Designing a minibinder against a Paracoccus polyketide cyclase

Target, the Paracoccus polyketide cyclase: MSPEARLVRDFWQAMNANDWAGVAERYLAHDFTGLWPQSAEIIDGRDQFVAVNGAFPGQGGWQFEVITLLSEGEQVVSDTRVTQLDLQIVARVITFHRIRNGLIAQQTEFWPDPYPVPEWRSGLLATDPQAARF

Starting binder: MDAIWANMSEREARNLARSWHEEIDEARREGSPISRLKAAAYEQVRRRARRYFGREYGLGEAFAPR

The predicted pose of the binder on its target:
Amino acid sequence: MSPEARLVRDFWQAMNANDWAGVAERYLAHDFTGLWPQSAEIIDGRDQFVAVNGAFPGQGGWQFEVITLLSEGEQVVSDTRVTQLDLQIVARVITFHRIRNGLIAQQTEFWPDPYPVPEWRSGLLATDPQAARF
Amino acid sequence: MDAIWANMSEREARNLARSWHEEIDEARREGSPISRLKAAAYEQVRRRARRYFGREYGLGEAFAPR
């Protein structure tokens, strides 16, 4: 496992403490930027990373499980399952990380949405929400 | 996804389209396998936005592939 991939795995593991300030200090560059293309939001710096994560309900209950990591040079892509079971939230985030000087300098996050079975193929395939892992 | 964009003005949607084209162009210039995957992720979001903002504001060309 590359140092860059290990850094990103450790970053997601550290997120499980829900200590956003501690994570930012240990893993993010001072000029960190986060991008959420789907909502057009920009996280400008460590303090905004802490603020936006701290604004979610259910603090202390957010869990992060890395499903897949790929790395090449200073770039890493992670597929991470994000849950808050008290709020009945199960999500995935696909994150593109750029590493600089042993810290995460940029993250671009895409959050896939579940969708209902389209009517034109309704009933064609079995559904199993537990096995179809979101 | 449509709920995310429902409060976005036409001006903001035009700025979004421009920003996404810049990110896609940068990722393509880098050319690495991960950069190409990132460009593909942006393209998926852009296709959905093209349908939405094409209907809402007539911005199909602003969100068209380049």

Every structure and every verdict on binding here comes from a computed prediction, not a measurement.

1. Problem: Binder residue Pro33, at the start of helix 3, rests against target Glu72. What does Pro33→Arg do? Solution: The mutant is a better predicted binder and becomes the template, the design on which further substitutions are made. The backbones of binder Arg33 and Ile34 now hydrogen-bond to Glu72. Proline has no backbone NH to donate, so its removal probably matters more than arginine's charge.

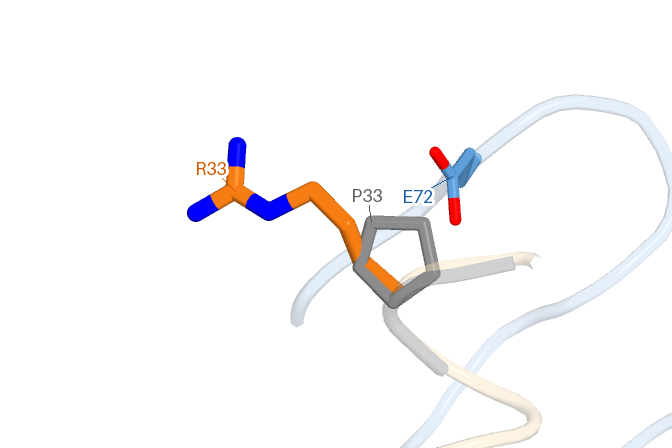
Pro33→Arg beside target Glu72, with the old side chain gray, the new one orange and the target's residues blue. Only one of the repeated predictions is pictured each time, with dashes for its possible hydrogen bonds; the description keeps to bonds found in a majority of the models.

2. Problem: Met1 lies against target Asp113 and Tyr115, Met8 grazes target Ala40, and Ser35 hydrogen-bonds to target Gln75. How do Met1→Arg, Met8→Gln and Ser35→Asn fare together? Solution: They are predicted to bind far worse. Asn35 keeps the hydrogen bond, but Arg1 and Gln8 find no lasting partner, and binder Arg48 loses its salt bridge to Asp113. Polar replacements for the methionines may loosen this end of the interface.

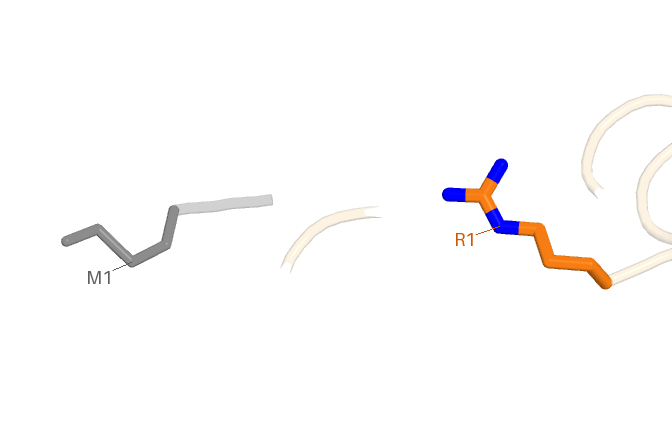
Met1→Arg, with the old binder laid onto the new pose and no target residue near enough to draw.

3. Problem: Glu30 and Arg48 form salt bridges with target Arg98 and Asp113, respectively, while Val45 contacts target Gln38 and Phe110. What follows from Glu30→Asp, Val45→Gly and Arg48→Trp? Solution: Affinity is expected to fall sharply, and the model cannot place the binder reliably. Glycine removes packing and tends to weaken helices, and tryptophan cannot form a salt bridge; either could contribute.

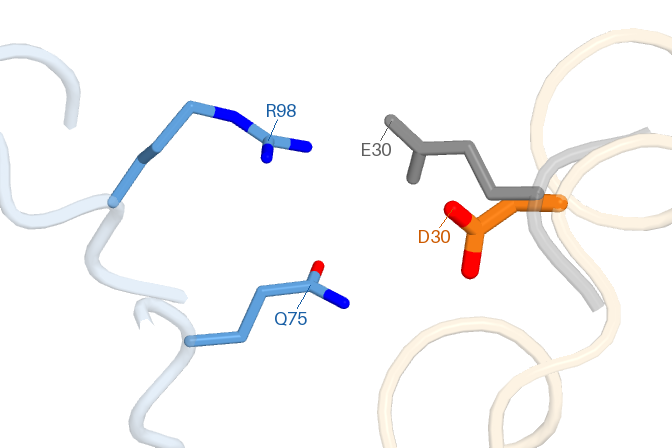
Glu30→Asp with target Gln75 and Arg98.

4. Problem: Tyr42 sits against target Pro37, Thr108 and Phe110. What happens when Tyr42→Phe removes its hydroxyl? Solution: The mutant is a much poorer predicted binder. The ring keeps Pro37 and Phe110 but trades Thr108 for target Leu35, and binder Arg48 loses its salt bridge. The hydroxyl may help seat the ring, and with it helix 3.

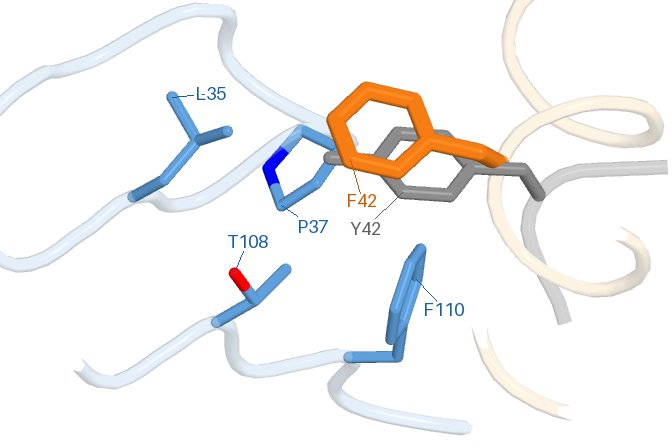
Tyr42→Phe among target Leu35, Pro37, Thr108 and Phe110.

5. Problem: Leu16 brushes target Pro37 and Ala40, Ser35 bonds to target Gln75, and Arg48 pairs with target Asp113. What of Leu16→Tyr, Ser35→Phe and Arg48→Gln? Solution: By the model, this mutant is far less likely to bind, and its position is uncertain. It gives up a hydrogen-bonding side chain and a charge while adding two bulky rings, and these effects cannot be separated.

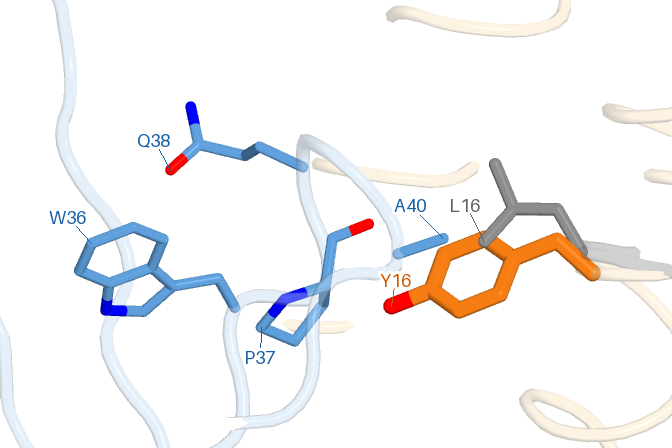
Leu16→Tyr near target Trp36, Pro37, Gln38 and Ala40.

6. Problem: Ile34 nestles among target Ser71, Glu72, Gln75, Val76, Val77 and Phe96, its backbone bonded to Glu72. How does Ile34→Ser compare with the template? Solution: It is predicted to destabilize the complex severely, and no dependable binding arrangement emerges. Small, polar serine presumably cannot fill the partly hydrophobic pocket where isoleucine anchors the helix.

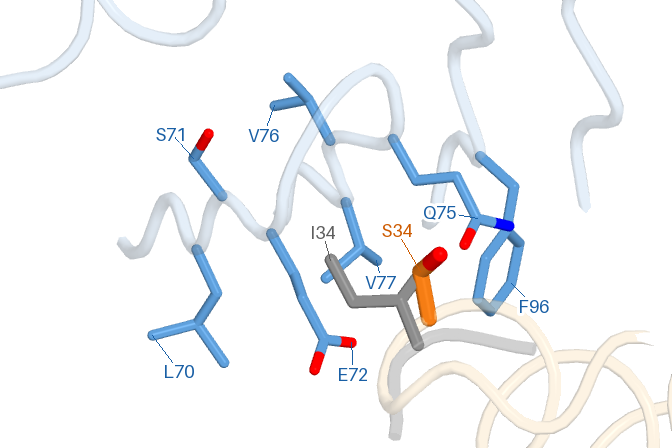
Ile34→Ser, laid onto the template's pose, with target Leu70, Ser71, Glu72, Gln75, Val76, Val77 and Phe96.

7. Problem: Met8, in a loop, makes only glancing contact with target Ala40. What does Met8→His bring? Solution: The mutant is predicted to bind worse. Histidine touches Ala40 just as lightly, and binder Arg48 loses its bridge to target Asp113. The local contacts do not explain that loss.

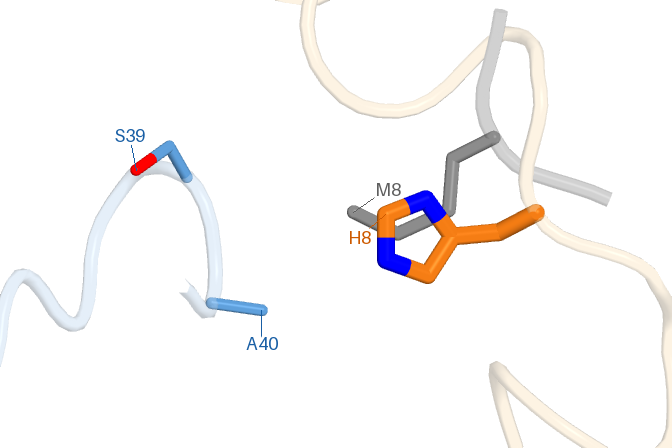
Met8→His beside target Ser39 and Ala40.

8. Problem: Leu16 skims target Pro37 and Ala40, Tyr42 contacts target Pro37, Thr108 and Phe110, and Val45 meets target Gln38 and Phe110. What results from Leu16→Ile, Tyr42→Gln and Val45→Thr? Solution: The combination is expected to reduce affinity greatly, and the model settles on no clear placement. Making two neighbors of Phe110 more polar plausibly costs packing, though no single substitution can be blamed.

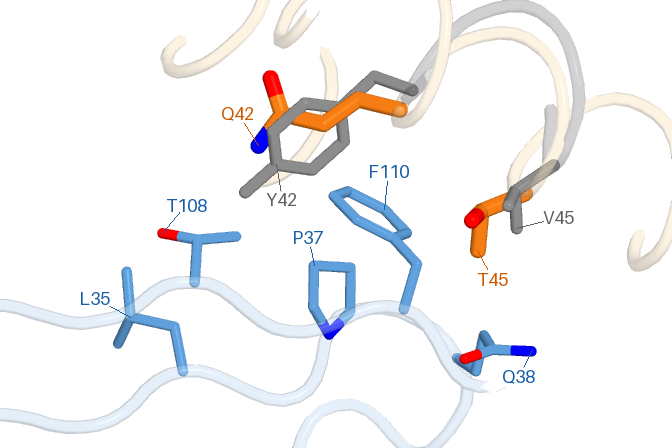
Tyr42→Gln and Val45→Thr with target Leu35, Pro37, Gln38, Thr108 and Phe110.

9. Problem: Met8 grazes target Ala40, Leu37 leans on target Phe96, and Tyr42 covers target Pro37, Thr108 and Phe110. How does the binder take Met8→Ile, Leu37→Tyr and Tyr42→Gln? Solution: It becomes a far poorer predicted binder, with no trustworthy docking. Losing the ring at 42 is again a suspect, but the larger residue at 37 could also crowd the interface.

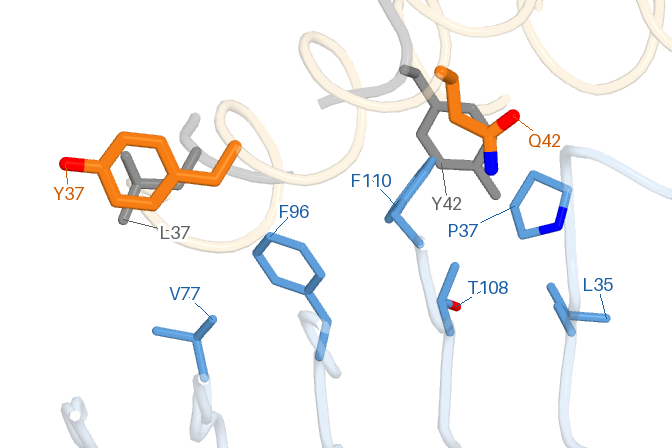
Leu37→Tyr and Tyr42→Gln, laid onto the template's pose, with target Pro37, Val77, Phe96, Thr108 and Phe110.

10. Problem: Val45 rests on target Gln38 and Phe110. What is the effect of Val45→Glu? Solution: It is predicted to stabilize the complex, and this mutant becomes the template. Glu45 keeps both contacts and adds a hydrogen bond to Gln38. Its methylene groups apparently supply the packing while its carboxylate suits the target's amide.

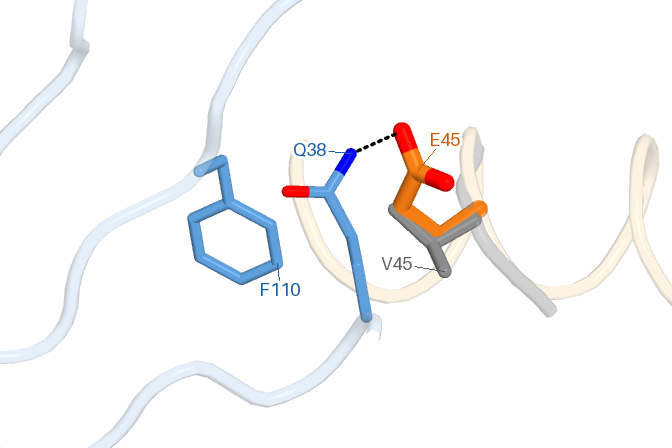
Val45→Glu with target Gln38 and Phe110.

11. Problem: Ala41 faces target Phe96 and Phe110. What does Ala41→Met change? Solution: Predicted binding is about the same, so the template stays. Methionine keeps both contacts and also reaches target Ile94. There seems to be room here, but the extra packing may only offset the cost of ordering a flexible side chain.

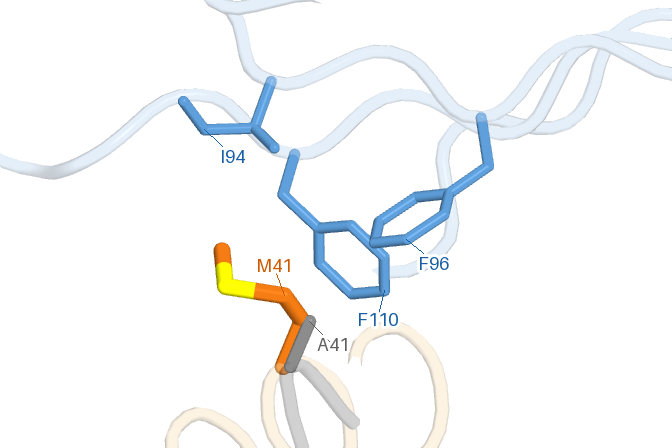
Ala41→Met with target Ile94, Phe96 and Phe110.

12. Problem: Ile4 contacts target Gln38 and Ser39, Met8 now has no persistent partner, and Glu45 bonds to Gln38 while touching target Phe110. What do Ile4→Val, Met8→Phe and Glu45→Tyr do together? Solution: The mutant is more likely to bind, by the model, and all three substitutions enter the template. Val4 retains only Ser39, Phe8 settles onto Ser39 and target Ala40, and Tyr45 contacts Gln38 and Phe110 without the hydrogen bond. Broader aromatic packing may outweigh the losses, but the credit belongs to the set.

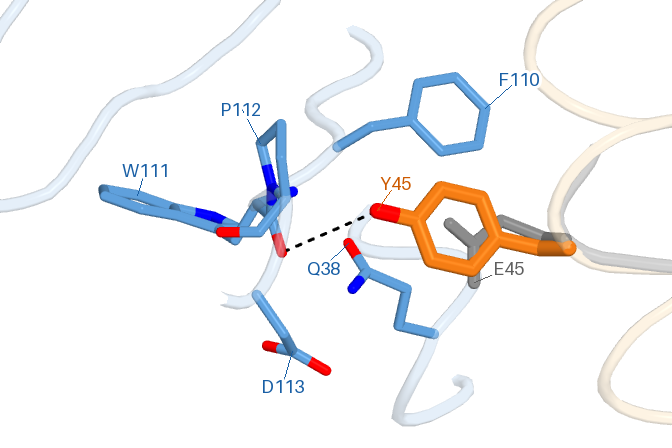
Glu45→Tyr with target Gln38, Phe110, Trp111, Pro112 and Asp113.

13. Problem: Leu16, in helix 2, only just reaches target Pro37 and Ala40. How does Leu16→Phe fare? Solution: It is predicted to bind much worse. The ring makes fuller contact with both, yet target Asp113 loses a hydrogen bond from binder Met1's backbone and its salt bridge with binder Arg48. The added bulk probably shifts the binder, so a local gain costs contacts elsewhere.

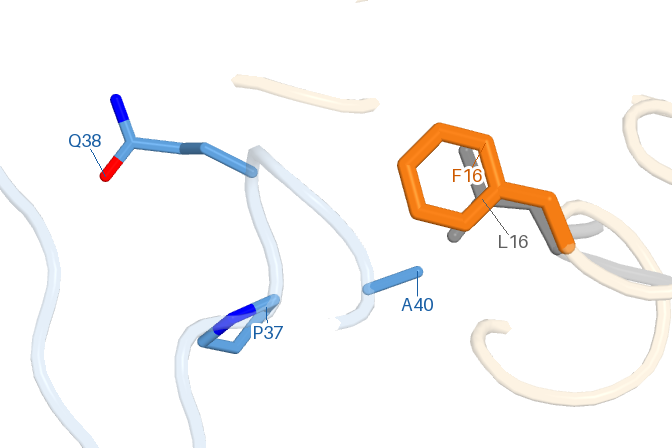
Leu16→Phe with target Pro37, Gln38 and Ala40.

14. Problem: Ser35 bonds to target Gln75, Tyr42 lies on target Pro37, Thr108 and Phe110, and Tyr45 on target Gln38 and Phe110. What comes of Ser35→Ala, Tyr42→Arg and Tyr45→Ile? Solution: A steep drop in affinity is expected, and the binder's placement becomes unreliable. One hydrogen bond and both rings beside Phe110 go at once, and each loss could play a part.

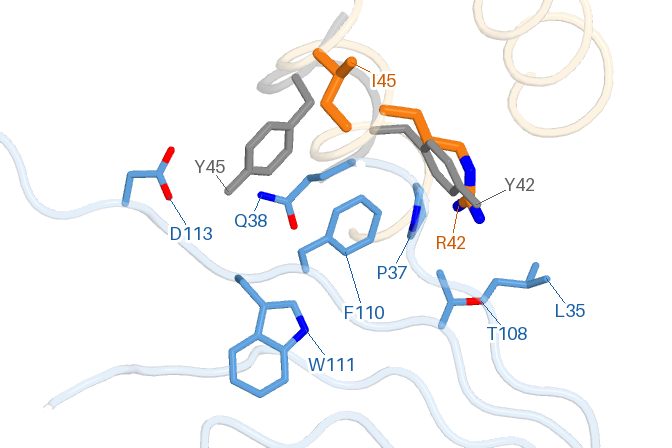
Tyr42→Arg and Tyr45→Ile, laid onto the template's pose, with target Pro37, Gln38, Thr108 and Phe110.

15. Problem: Glu30 pairs with target Arg98, the backbone of Arg33 bonds to target Glu72, and Ala41 meets target Phe96 and Phe110. What about Glu30→Asp, Arg33→Met and Ala41→Val? Solution: The mutant is about as likely to bind, by the model, and the template is kept. The shorter Asp30 merely brushes Arg98 and target Gln75, while Met33 and Val41 preserve their predecessors' contacts. Unless the effects cancel, neither this salt bridge nor the charge at 33 contributes much.

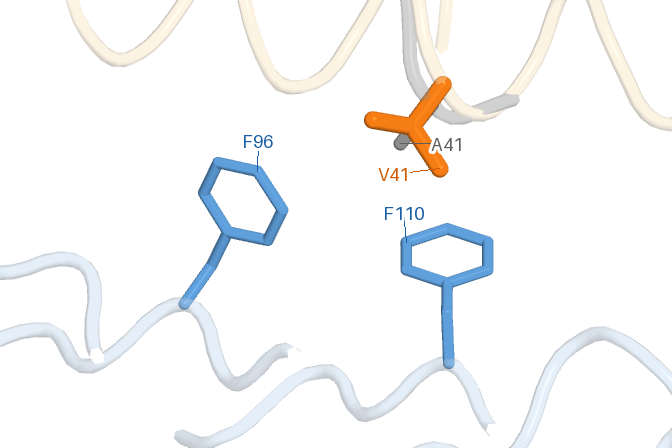
Ala41→Val with target Phe96 and Phe110.

16. Problem: Tyr45 presses against target Gln38 and Phe110. What does Tyr45→Phe do? Solution: The mutant is a poorer predicted binder, although Phe45 touches the same two residues. The hydroxyl may suit these partly polar surroundings, but no specific bond accounts for the difference.

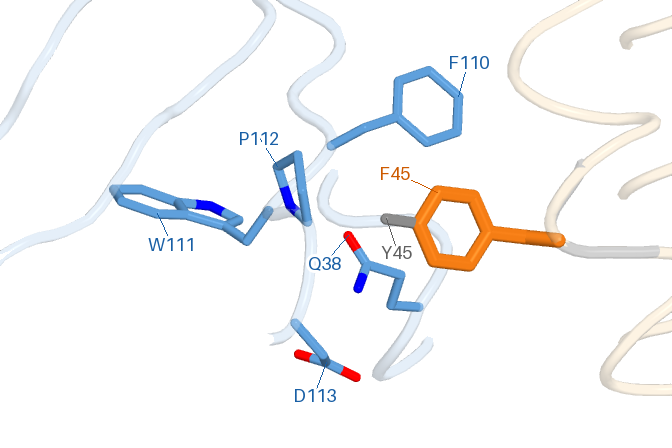
Tyr45→Phe with target Gln38, Phe110, Trp111, Pro112 and Asp113.

17. Problem: With Tyr45 still on target Gln38 and Phe110, what is the effect of Tyr45→Lys? Solution: It is expected to reduce affinity. Lysine keeps both contacts, but binder Met1 loses its backbone bond to target Asp113. A flexible, positive chain may hold this region less well than a flat ring with a polar tip.

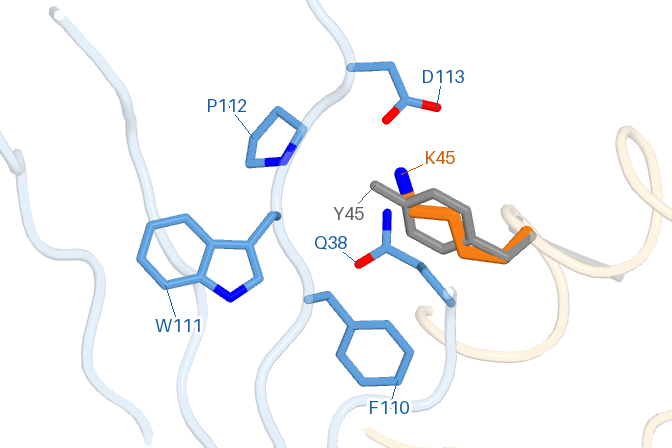
Tyr45→Lys with target Gln38, Phe110, Trp111, Pro112 and Asp113.

18. Problem: Phe8 covers target Ser39 and Ala40, Ser32 bonds to target Gln75, and Arg33's backbone bonds to target Glu72. How do Phe8→Ile, Ser32→Asp and Arg33→Phe fare? Solution: They are predicted to destabilize the complex greatly. Both hydrogen bonds survive, but Ile8 makes no lasting contact and Asp32 brings a negative charge against Glu72. Binder Met1 loses its bond to target Asp113, and binder Ile34 and Lys38 leave target Val77 and Thr108, respectively. Repulsion and lost packing are both plausible causes.

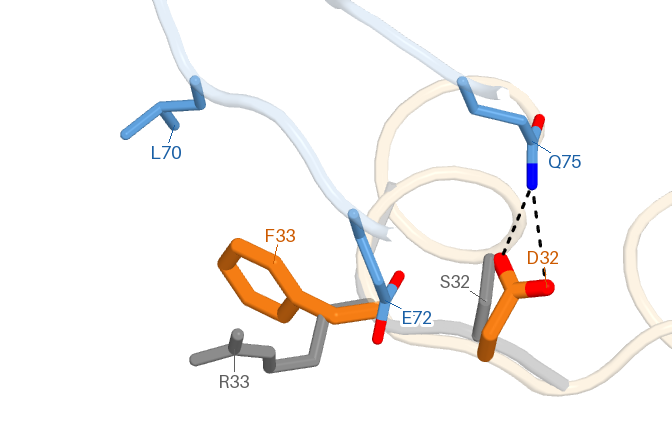
Ser32→Asp and Arg33→Phe with target Leu70, Glu72 and Gln75.

19. Problem: Ile34 fills the pocket of target Ser71, Glu72, Gln75, Val76, Val77 and Phe96, with a backbone bond to Glu72. What does its isomer do, in Ile34→Leu? Solution: The mutant is predicted to bind worse. Leu34 gains target Leu70, and binder Leu37 reaches Val77, but position 34 loses Phe96 and the backbone bond. The pocket seems to select for shape as well as hydrophobicity.

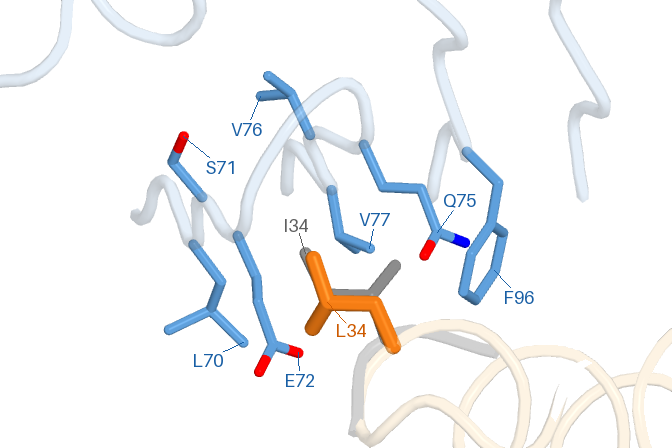
Ile34→Leu with target Leu70, Ser71, Glu72, Gln75, Val76, Val77 and Phe96.

The best design overall is mutant 12, which differs from the start by Ile4→Val, Met8→Phe, Pro33→Arg and Val45→Tyr. It is a far better predicted binder than the starting design, and its interface is modelled with confidence.

Final binder: MDAVWANFSEREARNLARSWHEEIDEARREGSRISRLKAAAYEQYRRRARRYFGREYGLGEAFAPR

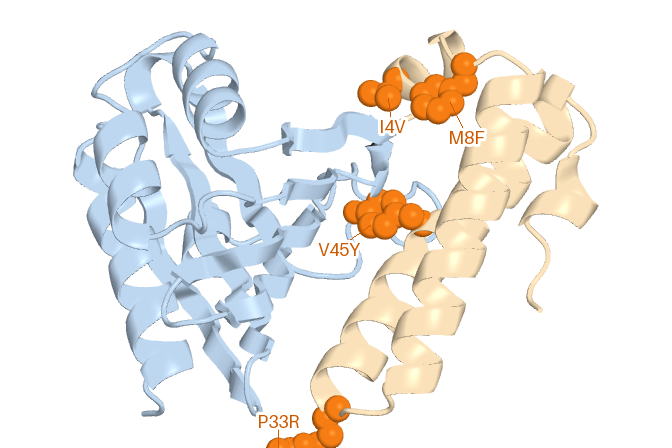
The whole final complex, with the target pale blue, the binder pale orange and the side chains that differ from the start as orange spheres.

What does this target want from a binder? The predictions favor an interface carried by helix 3, with isoleucine at binder position 34 against target Val77 and Phe96, and tyrosines at 42 and 45 beside target Phe110. Both tyrosines do better than phenylalanine. Position 33 appears to need a backbone NH for target Glu72, while 41 tolerates several nonpolar side chains. The favored design also keeps Ser32 and Ser35 bonded to target Gln75, Trp5 and Trp20 bonded to the backbone of target Gln38 and Pro37, Phe8 on target Ser39 and Ala40, and Met1 and Arg48 engaged with target Asp113.

The predictions argue against shrinking or reshaping binder residue 34, replacing Tyr42, or putting a bulky ring at 16. More tentatively, they disfavor a negative charge next to target Glu72, and any substitution that pulls the binder away from target Asp113.